# Mutating a minibinder against an Anaerolineae DNA-binding protein

The surface covered by this binder is mostly helical, with a short strand and neighbouring loops. It offers leucine, isoleucine and tryptophan side chains for packing, along with acidic groups and exposed backbone. The target is a DNA-binding protein from Anaerolineae, possibly a single domain of it, and the binder has 92 residues.

Target sequence: MPMHKNEDLHDCLTAVLTAQEAATLWGLSRNAVSDACRRGALRGRKSEKTWLVTVLDMLVYQRGRYWPDSIPDEIRPALDQAIAFMKDAE

Starting binder: SRRRRKILRLLQYLAQSYILNRILGPKAFPMDDAFFDAVERLAREAATDPESREAFEKFKRGLDFIRRVANNPGADFRAALRETARFIAEIQ

The two are predicted to dock like this:
């Protein structure tokens, strides 16, 4: 499975998203993402007239925050483990 | 509506789960049939009026796509994220 390949992990974490794509995936407004980049709260690079962020940048910024308001109990342990892993990865 | 927004958030939850599945691997972050069935059940329970039932049908197409890419270790990660974002946008 891809997790055991260091190259795949690196490729996933460095995958580049536009501010709109990141906003859509994480349930934020595009302006919220752009403003976070402008403030320095979210690491990003402005290219032409749009902000670019990596998957890693978004995971650090969100620190494992999840939607929806209610999470099925049967999947909560896996989510807690993933959140702990992301906090340790810094 | 409130229910449409909940269904939208469930698909965003699946997208973020897929990101973690790819990064951590299926042993550390499994996305098996029980996982998908549980999330679908939450979305179906929220779909109680015509607007939310329409959102649920769009949600199912997005869920089916995410299930396919989660079961395909060769899937292009960036392309899968972009297609997932497209499914999410259809509910918005």
């Amino acid at each position: 499975m891809p997790m055991h390949k260091n190259e795949d992990l690196h490729d996933c974490l460095t995958a580049v998203l536009t501010a709109q794509e990141a906003a859509t995936l994480w349930g934020l407004s595009r302006n919220a993402v752009s403003d976070a980049c402008r403030r320095g709260a979210l690491r990003g690079r402005k290219s032409e007239k749009t902000w670019l962020v990596t998957v890693l940048d978004m995971l650090v910024y969100q620190r494992g925050r999840y939607w929806p308001d209610s999470i099925p109990d049967e999947i909560r342990p896996a989510l807690d483990q993933a959140i702990a892993f992301m906090k340790d990865a810094e | 509506s409130r229910r449409r927004r909940k269904i939208l958030r469930l698909l965003q939850y699946l997208a973020q789960s897929y990101i973690l599945n790819r990064i951590l691997g299926p042993k550390a972050f499994p996305m098996d049939d029980a996982f998908f069935d549980a999330v679908e059940r939450l979305a179906r329970e929220a779909a109680t009026d015509p607007e939310s039932r329409e959102a649920f049908e769009k949600f199912k197409r997005g869920l089916d796509f995410i299930r396919r890419v989660a079961n395909n270790p060769g899937a292009d990660f960036r392309a899968a994220l972009r297609e997932t974002a497209r499914f999410i946008a259809e509910i918005q």

Every structure and outcome here came from prediction, and none was measured in a laboratory. Each round mutated the binder and compared the result with the working design, the best one so far.

## Round 1: p.Gln92Tyr

The binder's last residue, Gln92, only grazed target Thr24. Replacing it was predicted to be neutral, and the working design stood. Tyr92 found no steady partner, probably because it lay at the edge of the interface.

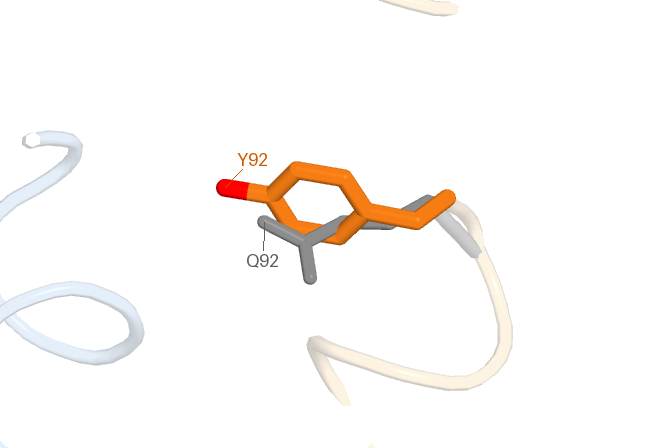
The p.Gln92Tyr site, old binder overlaid on the new pose, with the old side chain gray, the new orange and no target residue (blue in other close-ups) near enough to draw. Throughout, dashed lines are the polar contacts of just the one model drawn; the text follows the consensus of the predictions, so the two can differ.

## Round 2: p.Gln16Leu, p.Leu63Ala, p.Leu81Ala

In helix 1, Gln16 hydrogen-bonded to the backbone of target Leu25 and packed against Trp26 and Trp67. Leu63 had no steady target contact, while Leu81 brushed target Leu17, Leu25 and Val55. The set was predicted to be neutral and was left behind. In a shifted pose, Leu16 lost the hydrogen bond but retained both tryptophans, suggesting that packing could suffice here.

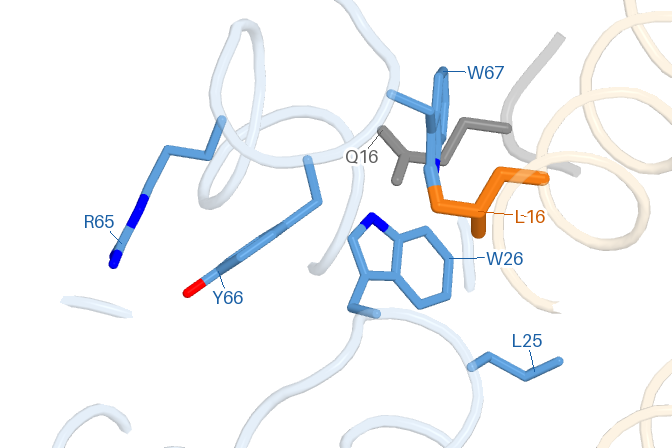
The p.Gln16Leu site with target Leu25, Trp26, Tyr66 and Trp67.

## Round 3: p.Gln12Glu, p.Ala38Leu, p.Gln92Glu

Gln12 hydrogen-bonded to the backbone of target Thr24, which Gln92 grazed, and Ala38 rested on target Pro72 and Glu74. The predicted effect was neutral, so nothing was kept. The pose moved, Glu12 lay against target Gly27, and the other two lacked steady contacts. The original interactions were apparently replaceable.

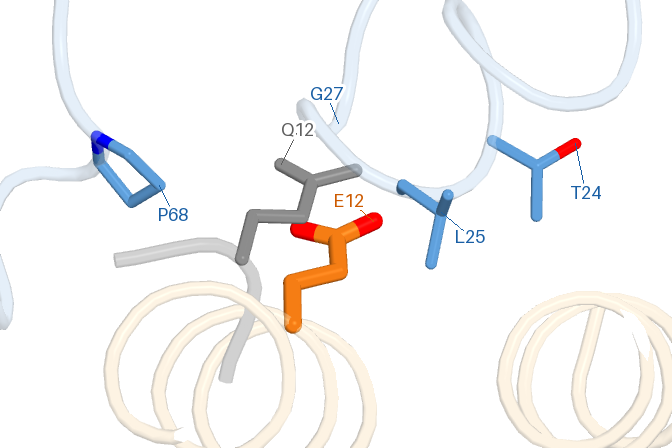
The p.Gln12Glu site with target Thr24, Leu25, Gly27 and Pro68.

## Round 4: p.Ala15Arg

Binder Ala15, in helix 1, lightly touched target Leu25. This mutation was predicted to be strongly deleterious and was rejected. No reliable binding pose emerged, perhaps because the site had little room for a side chain larger than a methyl group.

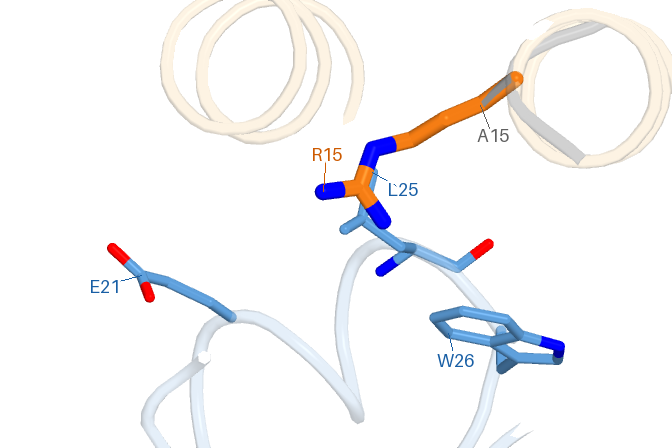
The p.Ala15Arg variant overlaid on the earlier pose, with target Glu21, Leu25 and Trp26.

## Round 5: p.Leu20Phe

Leu20, further along helix 1, packed against target Ala82 and Met86. Phenylalanine was predicted to be beneficial and entered the working design. The pose shifted, and Phe20 sat among target Leu59, Trp67, Ile75 and Leu79. Its broad, nonpolar ring probably filled this hydrophobic pocket better than leucine could.

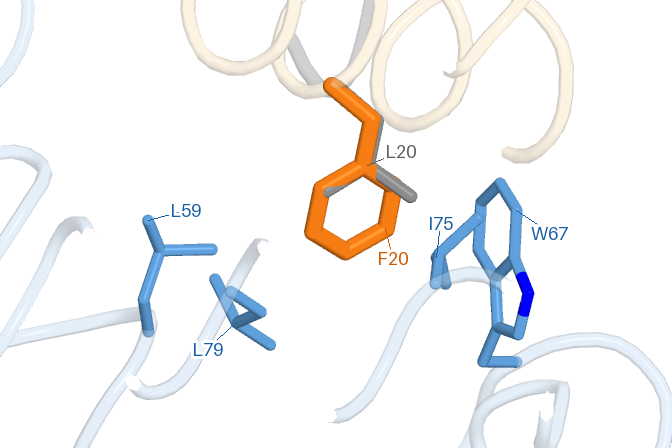
The p.Leu20Phe site, old binder overlaid on the new pose, with target Leu59, Trp67, Ile75 and Leu79.

## Round 6: p.Asp64Arg

Asp64, in helix 3, had no steady target contact. Reversing its charge was predicted to be neutral and was not retained. Arg64 also lacked a partner, which likely explains the indifference.

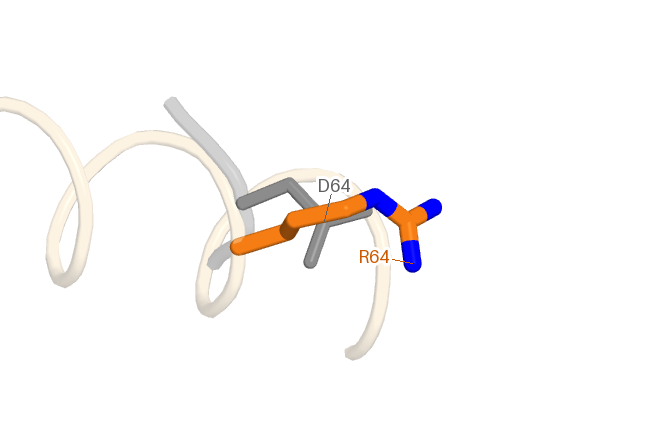
The p.Asp64Arg site, with no target residue near enough to draw.

## Round 7: p.Ala28Gly, p.Ala85Thr, p.Gln92Met

Ala85, in helix 4, packed against target Thr24 and Leu25, while Ala28 and Gln92 brushed target Ile75 and Thr24, respectively. The combination was predicted to be deleterious and was dropped. Thr85 exchanged target Leu25 for Glu21, and binder Arg78 lost its hydrogen bond to the backbone of target Val16. The branched threonine may have displaced the helix, though it was not tested alone.

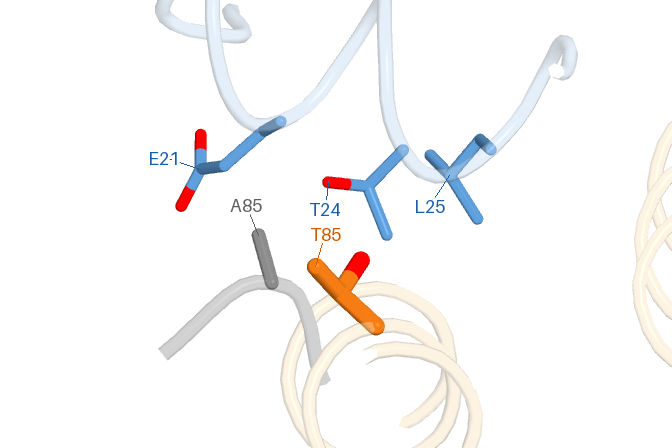
The p.Ala85Thr site with target Glu21, Thr24 and Leu25.

## Round 8: p.Arg9Leu, p.Phe77Leu, p.Ile88Leu

Arg9 grazed target Tyr66. In helix 4, Phe77 covered target Cys12, Ala15 and Val55, and Ile88 met target Thr24 and Leu25. The prediction was deleterious, leaving the working design unchanged. Leu88 preserved its partners and binder Leu9 had none, while Leu77 reached only Cys12. Reduced coverage by the smaller side chain was a plausible cause.

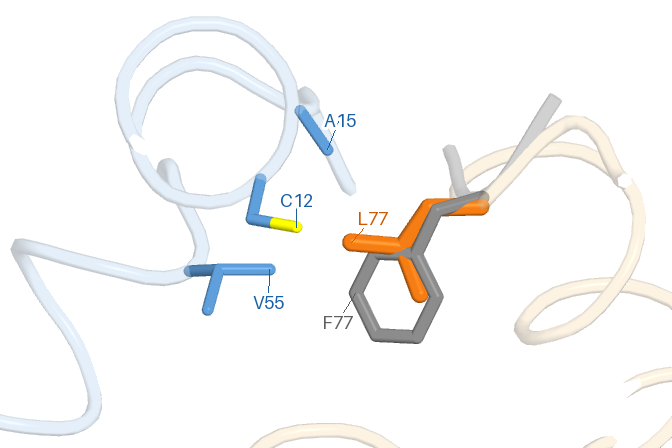
The p.Phe77Leu site with target Cys12, Ala15 and Val55.

## Round 9: p.Gln12Arg, p.Tyr13Lys, p.Phe20Leu

Gln12 bonded to the backbone of target Thr24, Tyr13 lay on target Trp67 and Pro68, and Phe20 occupied its pocket. Together the mutations were predicted to be strongly deleterious and were discarded. Arg12 kept the bond, and Lys13 added others to the backbone of target Arg65 and Tyr66, but Leu20 retained only target Leu79. As round 5 suggested, the new hydrogen bonds probably could not offset an underfilled pocket.

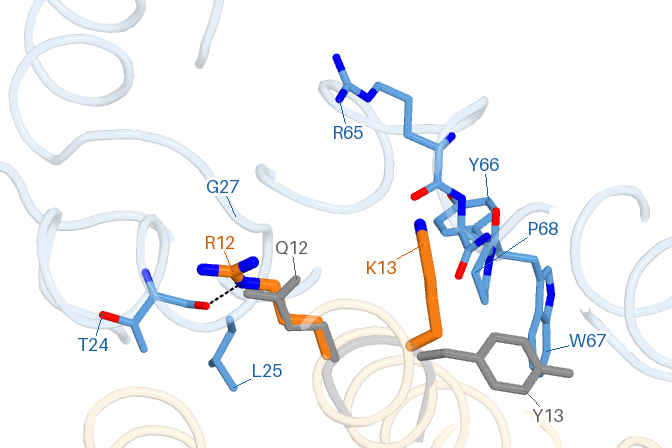
The p.Tyr13Lys and p.Gln12Arg sites, old binder overlaid on the new pose, with target Thr24, Arg65, Tyr66, Trp67 and Pro68.

## Round 10: p.Ala15Asp, p.Ile19Phe, p.Phe20Met

Ala15 bordered target Leu25, Ile19 packed against target Trp26, and Phe20 filled the pocket. This trio was predicted to be strongly deleterious and went no further. Its placement was too uncertain for contacts to explain the result, though enlarging position 15 echoed round 4.

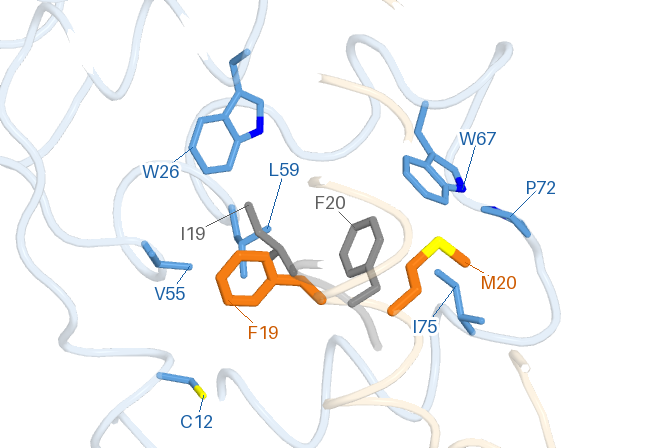
The p.Phe20Met and p.Ile19Phe sites overlaid on the earlier pose, with target Trp26, Leu59, Trp67 and Ile75.

## Round 11: p.Tyr13Val, p.Gln16Ser, p.Arg82Asn

Tyr13 and Gln16 both packed against target Trp67, with Gln16 also engaging target Leu25 and Trp26. Arg82 formed a salt bridge with target Glu21. Shortening all three was predicted to be strongly deleterious, and the variant was set aside. Val13 and Asn82 made only glancing contacts, and Ser16 kept just Trp67. The losses of packing and charge pairing may have added up.

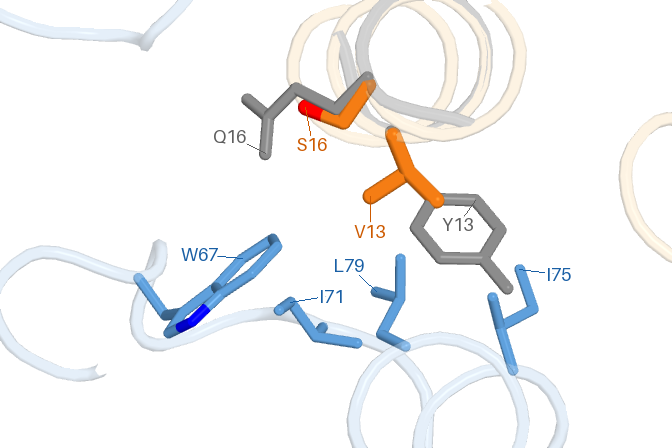
The p.Gln16Ser and p.Tyr13Val sites, old binder overlaid on the new pose, with target Trp67, Ile71, Ile75 and Leu79.

## Round 12: p.Ala28Val, p.Phe29Asn, p.Arg78Phe

Ala28 skimmed target Ile75, Phe29 packed against target Trp67 and Ile75, and Arg78 bonded to the backbone of target Val16. The outcome was predicted to be strongly deleterious, so the working design remained. Neither loop replacement held a steady contact. Phe78 touched Val16, but its ring could not donate a hydrogen bond, one possible contributor to the decline.

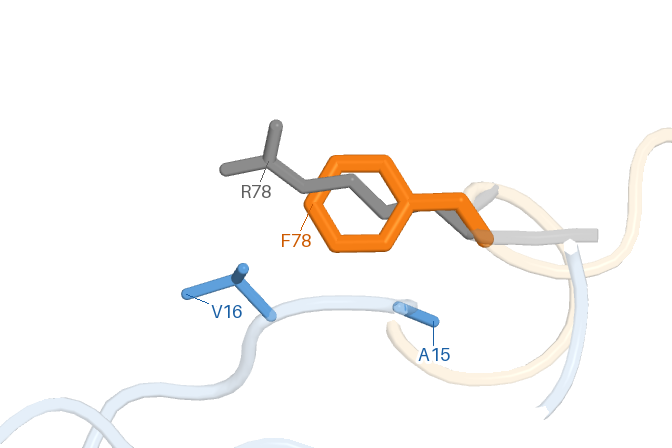
The p.Arg78Phe site with target Ala15 and Val16.

## Round 13: p.Tyr13Lys, p.Gln16Leu, p.Asn21Arg

Tyr13 rested on target Trp67 and Pro68, Gln16 engaged target Leu25, Trp26 and Trp67, and Asn21 had no steady partner. These mutations were predicted to be neutral and were not adopted. Of the three, only Leu16 held a contact, with Trp26. The apparent tolerance of Lys13 made it a weaker suspect for round 9.

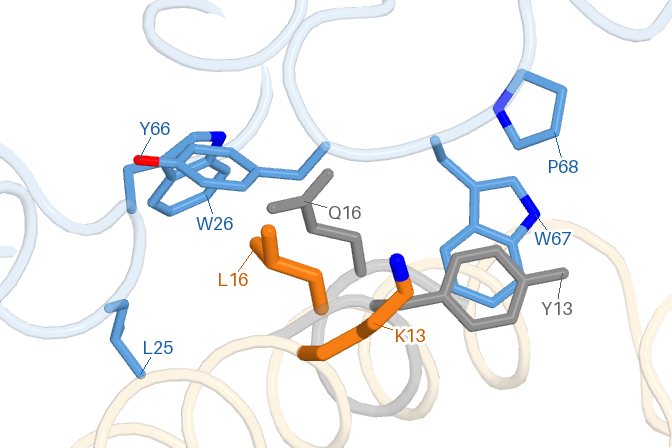
The p.Gln16Leu and p.Tyr13Lys sites with target Leu25, Trp26, Tyr66, Trp67 and Pro68.

## Round 14: p.Gln16Asn, p.Ile23Trp, p.Gly25Met

Gln16 had the same partners, Ile23 packed against target Leu9 and Leu13, and Gly25 sat in a loop without steady target contact. The variant, predicted to be strongly deleterious, was rejected. It could not be positioned with confidence. Crowding by the tryptophan or loss of glycine's flexibility might have been responsible.

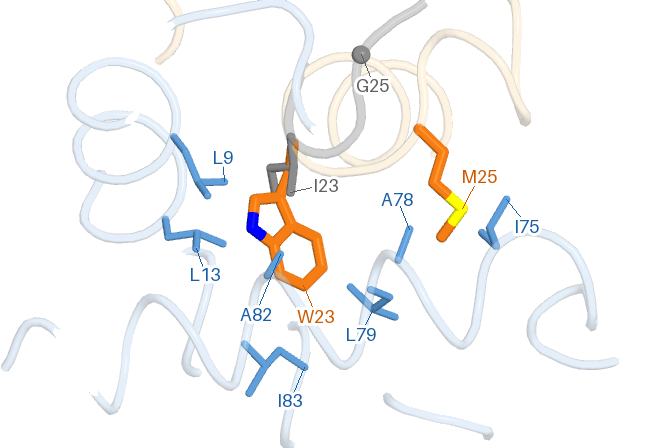
The p.Ile23Trp and p.Gly25Met sites overlaid on the earlier pose, with target Leu9, Leu13, Leu79 and Ala82.

## Round 15: p.Tyr13Arg, p.Phe29Val, p.Glu83Gln

Tyr13 contacted target Trp67 and Pro68, Phe29 contacted target Trp67 and Ile75, and Glu83 had no steady partner. The set was predicted to be beneficial, and all three joined the working design. Yet Arg13 merely brushed target Ser70, Val29 only skimmed Ile75, and Gln83 remained unpaired. The contacts did not explain this gain.

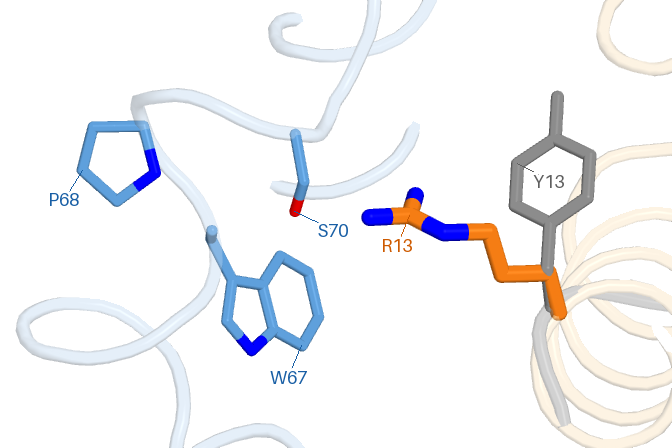
The p.Tyr13Arg site with target Trp67, Pro68 and Ser70.

## Round 16: p.Leu8Val, p.Arg13Tyr, p.Ala28Glu

Leu8 lacked a steady target contact, while Arg13 and Ala28 grazed target Ser70 and Ile75, respectively. This combination was predicted to be beneficial and became the working design. The restored Tyr13 packed against target Trp67 and Pro72, while Val8 and Glu28 had no steady partners. Binder Gln16 regained target Trp26, and binder Arg22 paired with target Asp8. Ring packing may have helped, but no mutation was isolated.

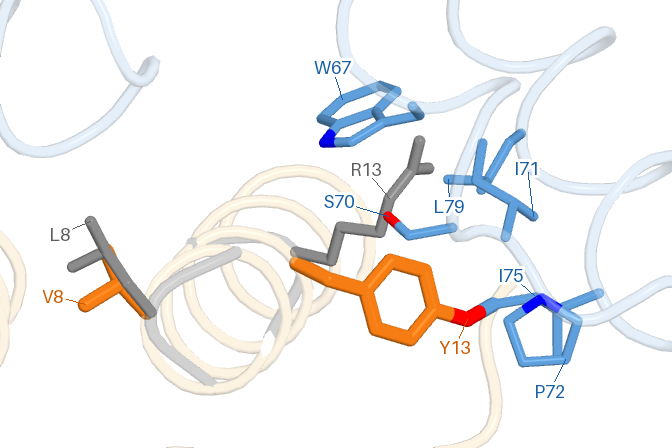
The p.Arg13Tyr and p.Leu8Val sites, old binder overlaid on the new pose, with target Trp67, Ser70, Ile71 and Pro72.

## Round 17: p.Arg9Lys, p.Ala15Tyr, p.Phe20Tyr

Arg9 now had no steady partner, Ala15 bordered target Leu25, and Phe20 packed against target Leu59 and Leu79. The changes were predicted to be strongly deleterious and were discarded. Tyr15 packed against target Leu25 and Trp26, and Tyr20 added target Trp67 and Ile75, but binder Gln16 lost Trp26. Crowding at position 15 or burial of the Tyr20 hydroxyl could have outweighed the extra contacts.

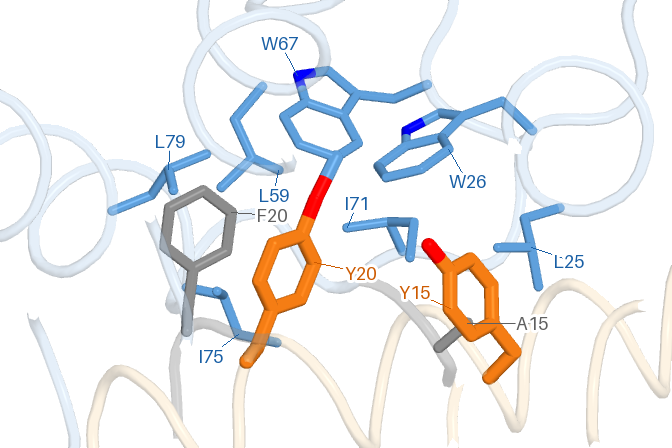
The p.Phe20Tyr and p.Ala15Tyr sites with target Leu25, Trp26, Leu59, Trp67, Ile75 and Leu79.

## Round 18: p.Glu28Trp, p.Phe77Trp, p.Ala85Ile

Glu28 had no steady partner, Phe77 covered target Cys12, Ala15 and Val55, and Ala85 met target Thr24 and Leu25. Enlarging all three was predicted to be strongly deleterious, and none was kept. No dependable pose resulted, possibly because the helix 4 sites could not accommodate more bulk.

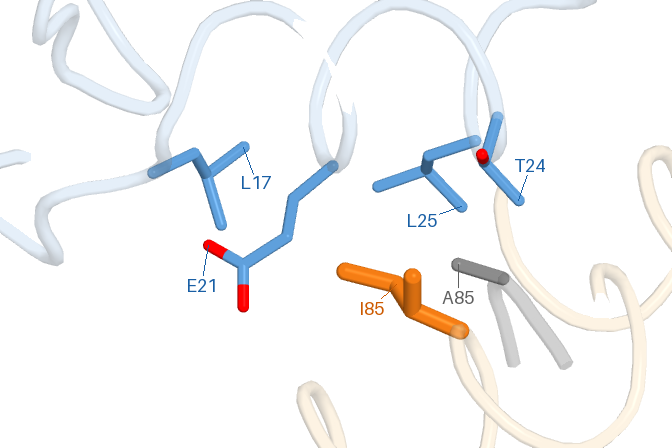
The p.Ala85Ile site with target Leu17, Glu21, Thr24 and Leu25.

## The final design

The round 16 design was the best overall, predicted to be far better than the start, with a confidently modelled interface. It carried p.Leu8Val, p.Leu20Phe, p.Ala28Glu, p.Phe29Val and p.Glu83Gln.

Final binder: SRRRRKIVRLLQYLAQSYIFNRILGPKEVPMDDAFFDAVERLAREAATDPESREAFEKFKRGLDFIRRVANNPGADFRAALRQTARFIAEIQ

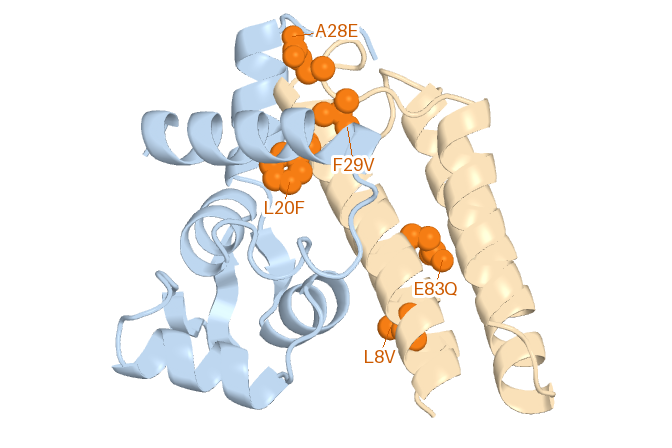
The final complex, target pale blue and binder pale orange, with side chains that differ from the start as orange spheres.

## What the predictions favor against this target

Helices 1 and 4 of the binder carried the interface. In helix 1, the clearest preference was for phenylalanine at position 20, against target Leu59 and Leu79. Nonpolar Ile19 and Ile23 covered target Trp26 and Leu9/Leu13, and Arg22 paired with target Asp8. Tyr13 and Gln16 packed around target Trp67 and Gln12 bonded to target backbone, although these three tolerated some substitutions.

In helix 4, the predictions favored Phe77 over target Cys12, Ala15 and Val55, and a small Ala85 beside target Thr24 and Leu25, with Leu81, Thr84 and Ile88 adding packing. Arg78 supplied a hydrogen bond to the backbone of target Val16, and Arg82 a positive charge for target Glu21. These preferences were less certain, because the residues were changed only in groups, if at all.

The predictions argued against arginine at binder position 15, and probably against anything larger than alanine there. They also disfavored leucine at 20 and, more tentatively, tryptophan at 23, resizing Phe77, enlarging Ala85 and removing Arg78 or Arg82.